# Shaping a minibinder against a dirigent protein

The target was a dirigent protein from Magnoliopsida.

Target sequence: MAKSHHSLTIFFIFIVATTGNKHGYKKEKLSHFHLYWHDVASGKNPTSAKIVTVPSRNNSAAPFGTVFMNDNTLTEGSELSSKFIGRGQGLLASAAQNEIGLLMVMNFAFETGKYNGSTISILGRNTIFSKVREMPIVGGSELFRFARGYVQARTYKFDLLSGDATVEYDIYVMHF

Starting binder sequence: GLTPEERRAKELRILQFGQQMIQAMQDQYDKEAAQGGDPDELEAMQDFMEDIAKEVEKIAAMLQ

The predicted pose of the binder on its target:
């Protein structure tokens, strides 16, 4: 009886340690994605909509308090017709009174390839007039569970007449 | 569609918006330059302003 209980204790400790190492000690990896985010404000099928308007400052490019809802296409190349990756879904809000600065709350939902069904979540300050604007990755789902990292966004094209914009993203995500 | 008058009014509002956008970018450029901003970022802001200015000129020509 004593040897059997001692052997079971050692075996249980080994199982727990092995199991813990397998599940709790996976090596994090850094993945990089390069993609284009398409805000189509015009046409019959827009991907974004102004949902809060601020009449007292309607002459500004993005008056403080303005909010846009987005369901934007993500592609591999700069053209909207390029290989589809997924969708960027969330809000852009004018969050600065004395400068141009947008609050971005945006989920990059992958709908193709290895990461289909996984999401990277961005919550950051989007300084749209900067050459490169960096925003943190605050989490993710599925294959990006526990994700951290950052994105770098660069305006590729902005069409004043239509309001359409294409933004180039580099995504640097730490995940398991 | 829009009537000719409605289309011209829309184009005028877009022109005014573009001009306000350029002014907002210029104001931000001036603030960052006064604070010793990164020359590469300042150049990129200026390039972006120039791109928008070209679009404003095209819309202004459409109205004339």
């Amino acid at each position: 009886m004593a040897k059997s209980h001692h052997s079971l204790t050692i075996f249980f400790i080994f199982i727990v340690a092995t199991t813990g190492n397998k599940h709790g000690y996976k090596k994090e990896k850094l993945s990089h994605f390069h993609l284009y985010w398409h805000d189509v404000a015009s046409g019959k099928n827009p991907t974004s909509a102004k949902i809060v308007t601020v009449p007292s400052r309607n002459n500004s490019a993005a008056p403080f308090g303005t909010v846009f809802m987005n369901d934007n296409t993500l592609t591999e190349g700069s053209e909207l017709s390029s290989k589809f990756i997924g969708r960027g879904q969330g809000l852009l809000a004018s969050a600065a009174q004395n400068e141009i600065g947008l609050l971005m709350v945006m989920n990059f939902a992958f709908e193709t390839g290895k990461y289909n069904g996984s999401t990277i979540s961005i919550l950051g300050r989007n300084t749209i007039f900067s050459k490169v604007r960096e925003m943190p990755i605050v989490g993710g789902s599925e294959l990006f569970r526990f994700a951290r990292g950052y994105v770098q966004a660069r305006t590729y094209k902005f069409d004043l007449l239509s309001g359409d914009a294409t933004v180039e993203y580099d995504i640097y995500v730490m995940h398991f | 569609g829009l009537t000719p008058e409605e289309r011209r009014a829309k184009e005028l509002r877009i022109l005014q918006f573009g001009q306000q956008m350029i002014q907002a970018m210029q104001d931000q450029y001036d603030k960052e330059a006064a604070q010793g901003g990164d020359p590469d970022e300042l150049e990129a802001m200026q390039d972006f302003m120039e791109d928008i200015a070209k679009e404003v000129e095209k819309i202004a020509a459409m109205l004339q």

All structures and binding outcomes described here were predicted by computation, and none was measured.

## The target's Lys131 and Ala61 loops

The first design put isoleucine in place of Asp40 and arginine in place of Glu41, both on binder helix 2. Asp40 had only grazed the target's Lys131, while Glu41 had rested against it and hydrogen-bonded to its backbone. The modelled interface deteriorated sharply, and the starting binder remained the parent. No reliable pose emerged. Removing two acids and adding a positive charge beside a lysine may have been costly, but the mutations could not be judged separately.

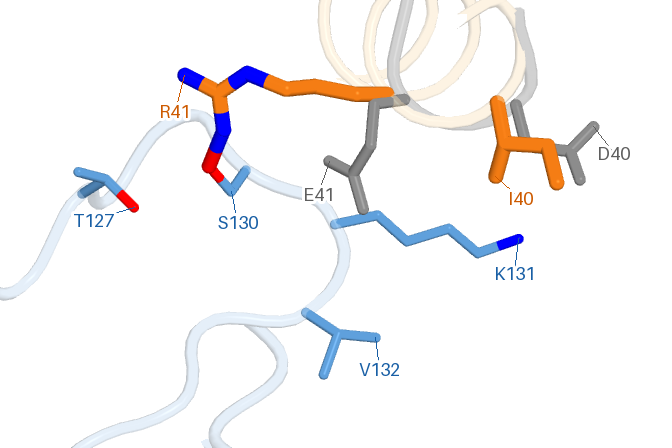
Arginine in place of Glu41 and isoleucine in place of Asp40, with old side chains gray, new ones orange, and target Ser130, Lys131 and Val132 blue. Each close-up shows one of several predicted models, with close polar atoms joined by dashes; a bond that most other predictions lack is treated as absent in the text.

On helix 1, the next design had histidine in place of Phe17, whose ring had lain against the target's Ala61 and Leu160. This was predicted to destabilize the complex, and the binder could not be placed with confidence. The smaller, more polar ring was probably a poorer partner for those nonpolar side chains.

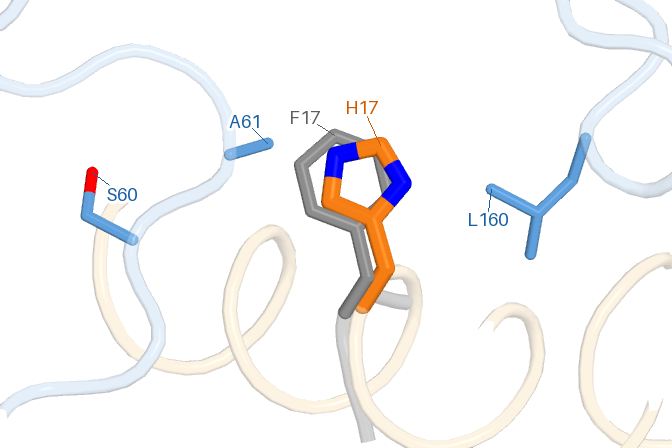
Histidine in place of Phe17, with target Ser60, Ala61 and Leu160.

## Helix 2 beside the target's Asp159

Glutamine was then put in place of Glu55 on helix 2. The glutamate had leaned on the target's Leu160, with its negative charge close to that of Asp159. The modelled interface improved greatly, and this design became the parent. Gln55 kept the Leu160 contact and hydrogen-bonded to the target backbone at Phe158 and Leu160. The amide likely helped twice over, removing the repulsion and supplying a hydrogen-bond donor that a carboxylate lacks. Elsewhere, the binder's Phe17 gained contacts with target Ile100, Phe129 and Phe158, although its Gln20 and Glu41 lost their hydrogen bonds to the target backbone.

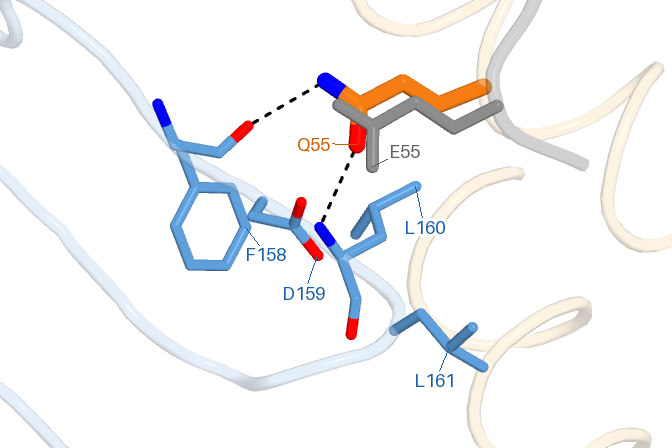
Glutamine in place of Glu55, with target Phe158, Asp159, Leu160 and Leu161.

Another helix 2 design combined glutamine in place of Ala44, which had brushed the target's Lys131, with leucine in place of the backbone-bonded Gln55. The pair was predicted to destabilize the complex severely, leaving no dependable pose. A leucine side chain cannot form hydrogen bonds, which offered a plausible cause, though added bulk at position 44 could also have contributed.

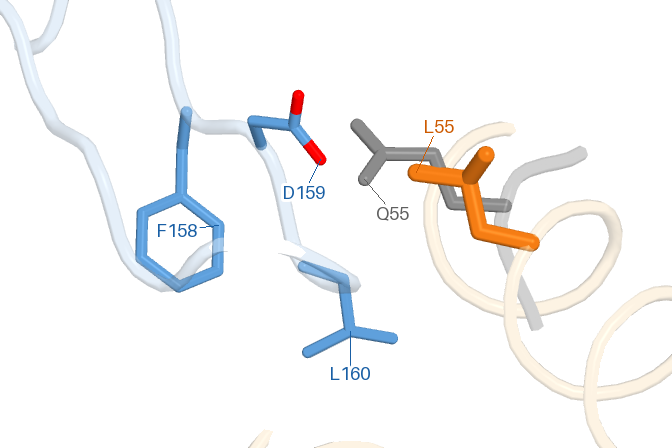
Leucine in place of Gln55, with target Phe158, Asp159 and Leu160.

## Helix 1 and the target's Phe129 loop

Next came glutamine in place of Met21, which had reached from helix 1 to the target's Phe129 and Phe158. The modelled interface deteriorated. Gln21 only skimmed target Ala61, Ile100 and Phe129, and the binder's Phe17 and Ala24 lost contact with target Phe158 and Phe129, respectively. Flexible, nonpolar methionine presumably fitted against those aromatic rings better than an amide that prefers water.

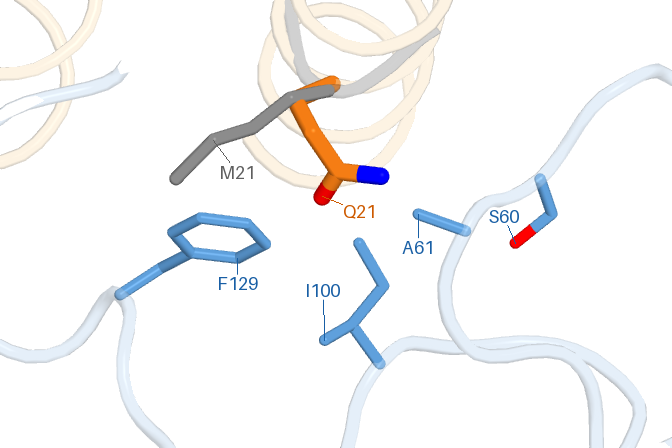
Glutamine in place of Met21, with the old binder overlaid on the new pose near target Ala61, Ile100 and Phe129.

One residue earlier, leucine went in place of Gln20, which had made only glancing contact with the target's Asn58 and Phe129. The modelled interface was about as good as before, and the parent was kept. Leu20 just reached target Ile100, and the binder's Phe17 and Met21 lost some contacts with the target's aromatic rings. Neither side chain at position 20 seemed to bear much load.

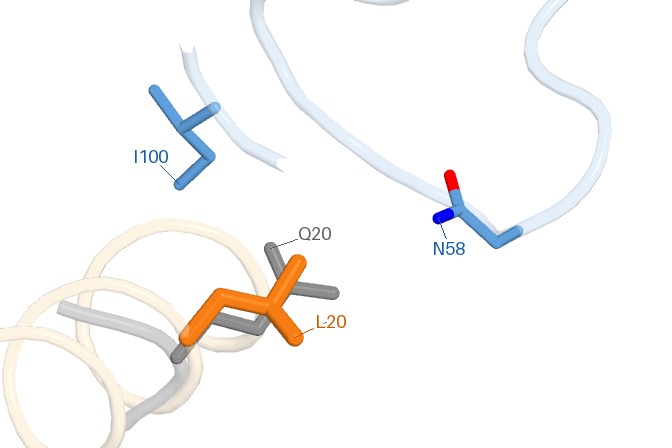
Leucine in place of Gln20, with target Asn58 and Ile100.

Lysine in place of Gln28 on helix 1 was paired with methionine in place of Ile59 on helix 2. Gln28 had lightly touched the target's Ser130 and Lys131, and Ile59 had sat against its Leu160. Together the mutations were predicted to destabilize the complex. Lys28 met target Ser130 and Met59 met Leu160 and Leu161, but the binder's Phe17 came away from target Phe129, Phe158 and Leu160. That loss may have outweighed the gains, though it could not be assigned to either mutation.

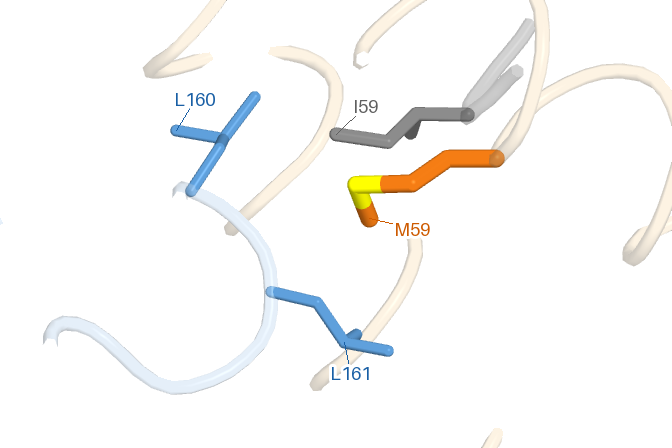
Methionine in place of Ile59, with target Leu160 and Leu161.

## The target's Asn59 and Leu160 loops

The following design carried serine in place of Arg13, a helix 1 residue at the fringe of the target's Asn59 and Ser60, and phenylalanine in place of Gln55, the partner of the target backbone at Phe158 and Leu160. A steep deterioration of the modelled interface followed, with no trustworthy pose. Losing the glutamine's hydrogen bonds was the likelier cause, although serine was never tested alone.

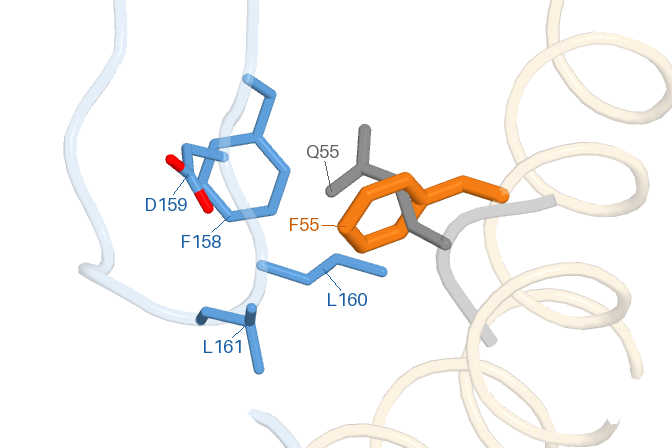
Phenylalanine in place of Gln55, with target Phe158, Asp159, Leu160 and Leu161.

Helix 2 then received tyrosine in place of Phe48 and aspartate in place of Ile59. In the parent, these residues had contacted the target's Thr155 and Leu160, respectively. The combination was predicted to destabilize the complex strongly, and the binder's placement was uncertain. A carboxylate facing leucine would lose water with little in return, but the tyrosine hydroxyl might also have been unwelcome.

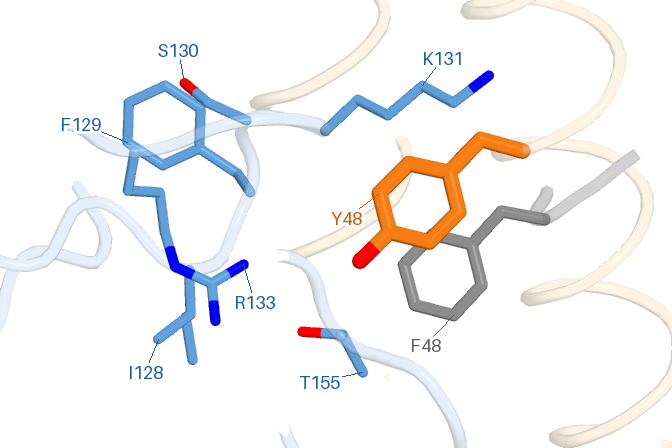
Tyrosine in place of Phe48, with target Phe129, Lys131, Arg133 and Thr155.

Leucine in place of Arg13 came with glutamine in place of Met62, near the end of helix 2. Arg13 had grazed the target's Asn59 and Ser60, and Met62 had lain on its Leu161. The modelled interface held roughly steady, so the parent stayed. Leu13 settled against Asn59 and Ser60, while Gln62 kept only a faint contact with Leu161. A small gain may have offset a small loss, or neither mattered much.

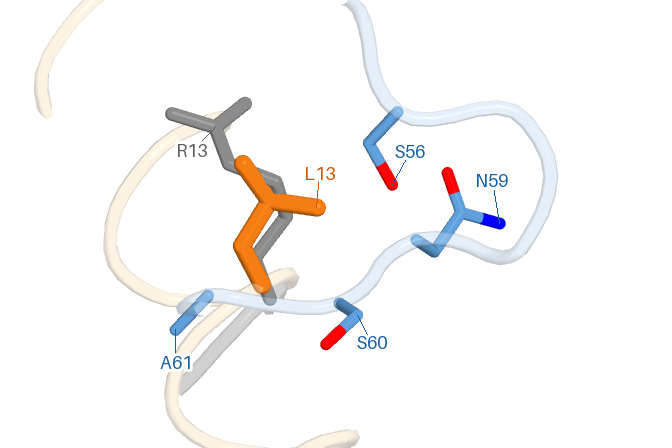
Leucine in place of Arg13, with target Asn59, Ser60 and Ala61.

Within helix 1, isoleucine went in place of Gln16 and asparagine in place of Gly18. Both had been marginal contacts, Gln16 with the target's Asn58 and Asn59, and Gly18 with its Leu160. The modelled interface deteriorated badly, and no convincing pose was found. Such light contacts did not explain so large an effect, though position 18 may have lacked room for a side chain.

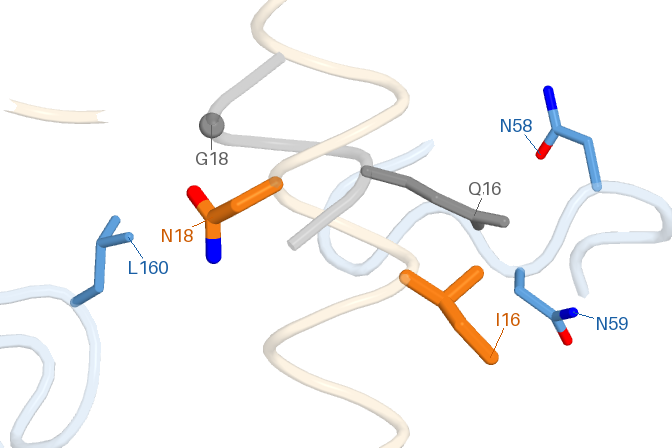
Isoleucine in place of Gln16 and asparagine in place of Gly18, with target Asn58, Asn59 and Leu160.

Tryptophan was placed on each helix, in place of Ile14 and of Val56. Ile14 had nestled against the target's Leu160 and Leu161, whereas Val56 had scarcely reached Leu160. The predicted stability of the complex was essentially unchanged, and neither mutation was kept. Trp14 contacted target Ala61, Phe158 and Gly163, and Trp56 lay on Leu160, which the binder's Phe17 had left. This region apparently accommodated large nonpolar rings by redistributing its contacts.

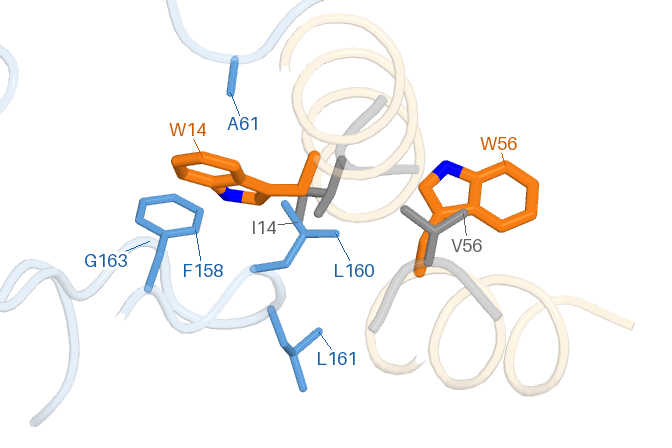
Tryptophan in place of both Ile14 and Val56, with target Ala61, Phe158, Leu160, Leu161 and Gly163.

Phenylalanine in place of Gln55 was also tried with leucine in place of Val56, changing both the residue bonded to the target backbone and its neighbor at the edge of target Leu160. This was predicted to destabilize the complex greatly. There was no credible pose to inspect, but the result again suggested a need for the amide at position 55.

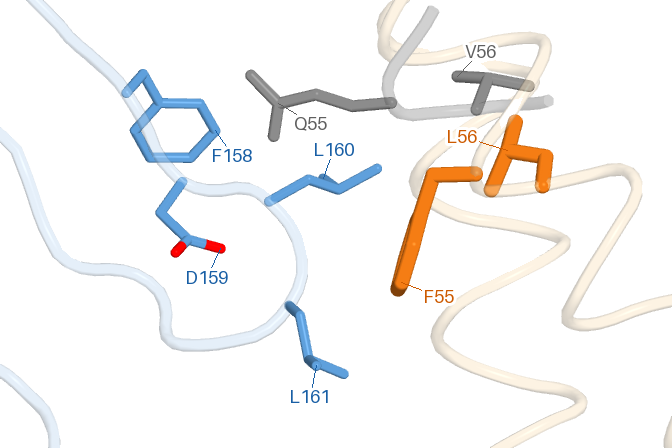
Phenylalanine in place of Gln55 and leucine in place of Val56, with target Phe158, Asp159, Leu160 and Leu161.

A single mutation put arginine in place of Ile59, which had rested on the target's Leu160. The modelled interface deteriorated markedly. The binder shifted, Arg59 lay against target Leu161 instead, and binder Phe17 lost target Ile100, Phe129 and Phe158. New contacts with the target's Lys131 loop did not compensate. Isoleucine's compact, nonpolar shape probably suited this spot, consistent with the earlier designs containing methionine or aspartate there.

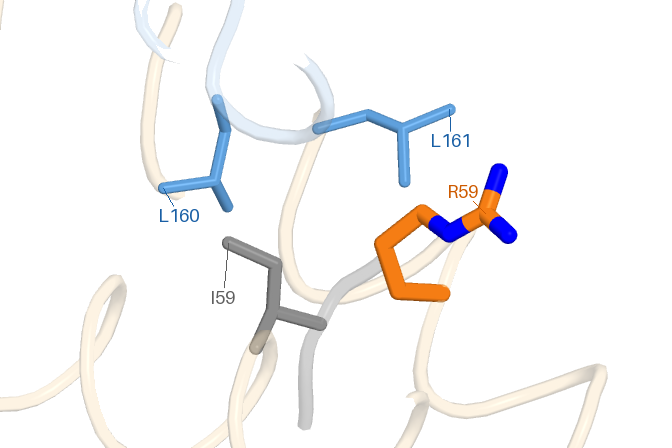
Arginine in place of Ile59, with target Leu160 and Leu161.

## The rim and the aromatic center

Early in helix 1, leucine went in place of Glu11 and glutamate in place of Arg13. Glu11 had no consistent target partner, and Arg13 had only brushed the target's Asn59 and Ser60. The pair was predicted to stabilize the complex, and both were carried into a new parent. Leu11 just reached target Leu161, while Glu13 made no lasting contact. Farther away, binder Lys31 formed a salt bridge with target Glu99, and binder Glu41 and Ala44 engaged target Lys131, although Phe17 withdrew from the target's Ile100, Phe129 and Phe158. The mutated residues' own contacts did not explain the gain, which may have reflected a subtle reseating of the helices.

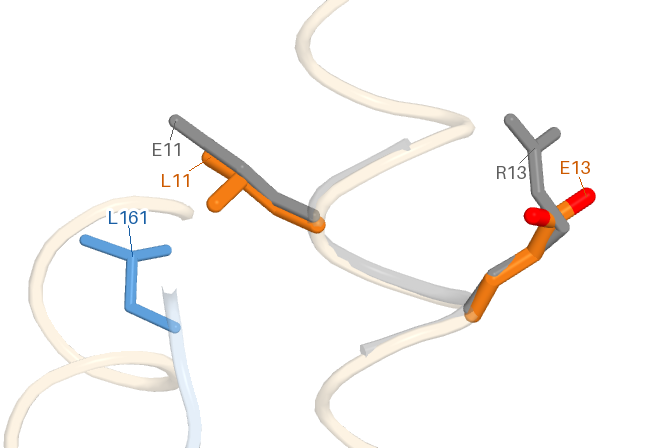
Glutamate in place of Arg13 and leucine in place of Glu11, with the old binder overlaid on the new pose near target Leu161.

On that parent, tryptophan in place of Met25 accompanied phenylalanine in place of Gln55. Met25, on helix 1, had touched the target's Phe129, and Gln55 had still held the target backbone. The modelled interface deteriorated severely. Trp25 spread over target Ile100, Ile128 and Phe129, and Phe55 lay on Leu160 and Leu161, but the hydrogen bonds from position 55 and the binder's Lys31 salt bridge were gone. Extra nonpolar contact seemingly could not replace those polar interactions.

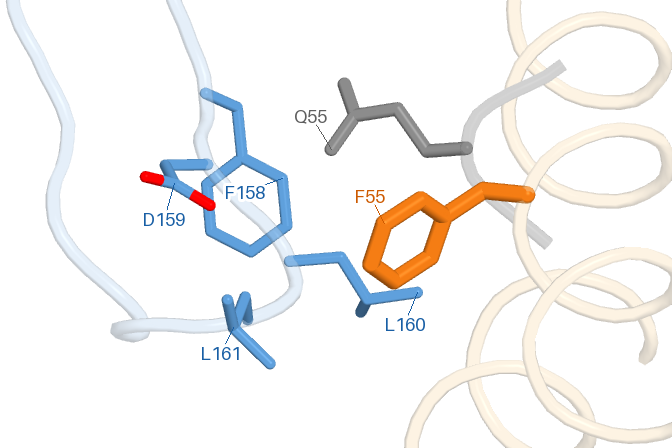
Phenylalanine in place of Gln55, beside target Phe158, Asp159, Leu160 and Leu161.

Asparagine in place of Gln20 on helix 1 was combined with leucine in place of Met45 on helix 2. Gln20 had skimmed the target's Asn59 and Ser60, and Met45 its Phe129. The modelled interface improved, and both mutations were kept. Asn20 fitted against target Asn59, Ser60 and Ala61, Leu45 closed onto Phe129, and binder Phe17 regained target Phe158. The shorter amide and the branched leucine may each have tightened a loose contact, but neither was tested alone.

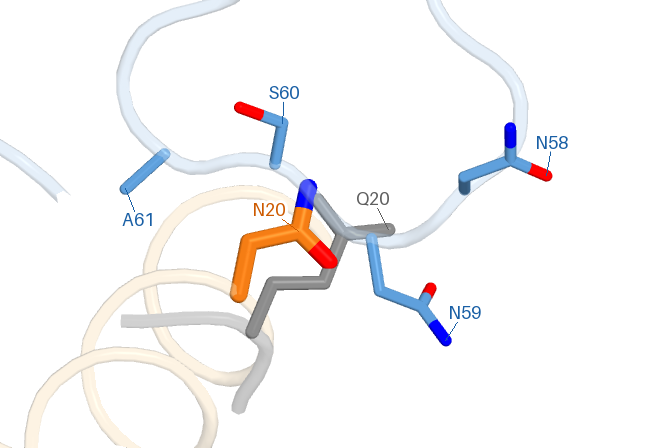
Asparagine in place of Gln20, with target Asn58, Asn59, Ser60 and Ala61.

## The interface as a whole

That last design was the best overall, with a confidently modelled interface far better than the starting one. It differed from the start by carrying Leu11, Glu13, Asn20, Leu45 and Gln55.

Final binder sequence: GLTPEERRAKLLEILQFGQNMIQAMQDQYDKEAAQGGDPDELEALQDFMEDIAKQVEKIAAMLQ

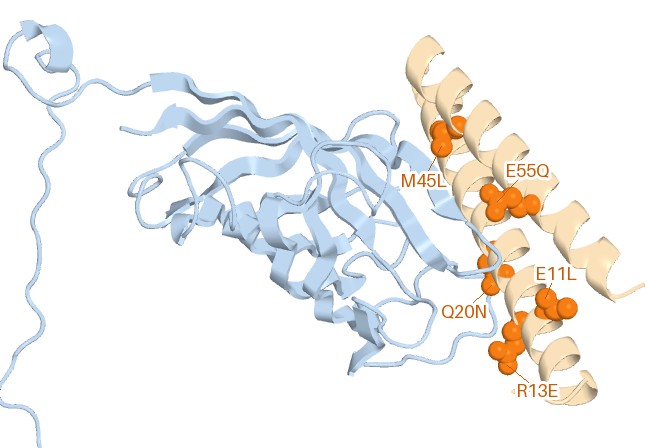
The final complex, with the target pale blue, the binder pale orange, and side chains that differ from the start shown as orange spheres.

The predictions favored a nonpolar binder face covering two target patches. Binder Met21, Ala24, Met25, Leu45, Phe48 and Ile52 gathered around the target's Phe129 and Phe158, binder Ile14 and Ile59 covered its Leu160 and Leu161, and binder Phe17 spanned the two. The clearest polar preference was for glutamine at position 55, neutral beside target Asp159 and bonded to the neighboring backbone. At the rim, the favored model paired binder Asn20 with the target's Asn59 loop, and binder Gln28, Lys31 and Glu41 with target Ser130, Glu99 and Lys131, respectively.

The predictions disfavored more polar residues at binder positions 17 and 21, a charge at 59, and an acid at 55. On the weaker evidence of paired mutations, they also argued against a hydrophobic residue at 55, a charge reversal at 41, and changing Gln16 and Gly18 together. Extra bulk at 14 and 56 was tolerated but brought no predicted gain.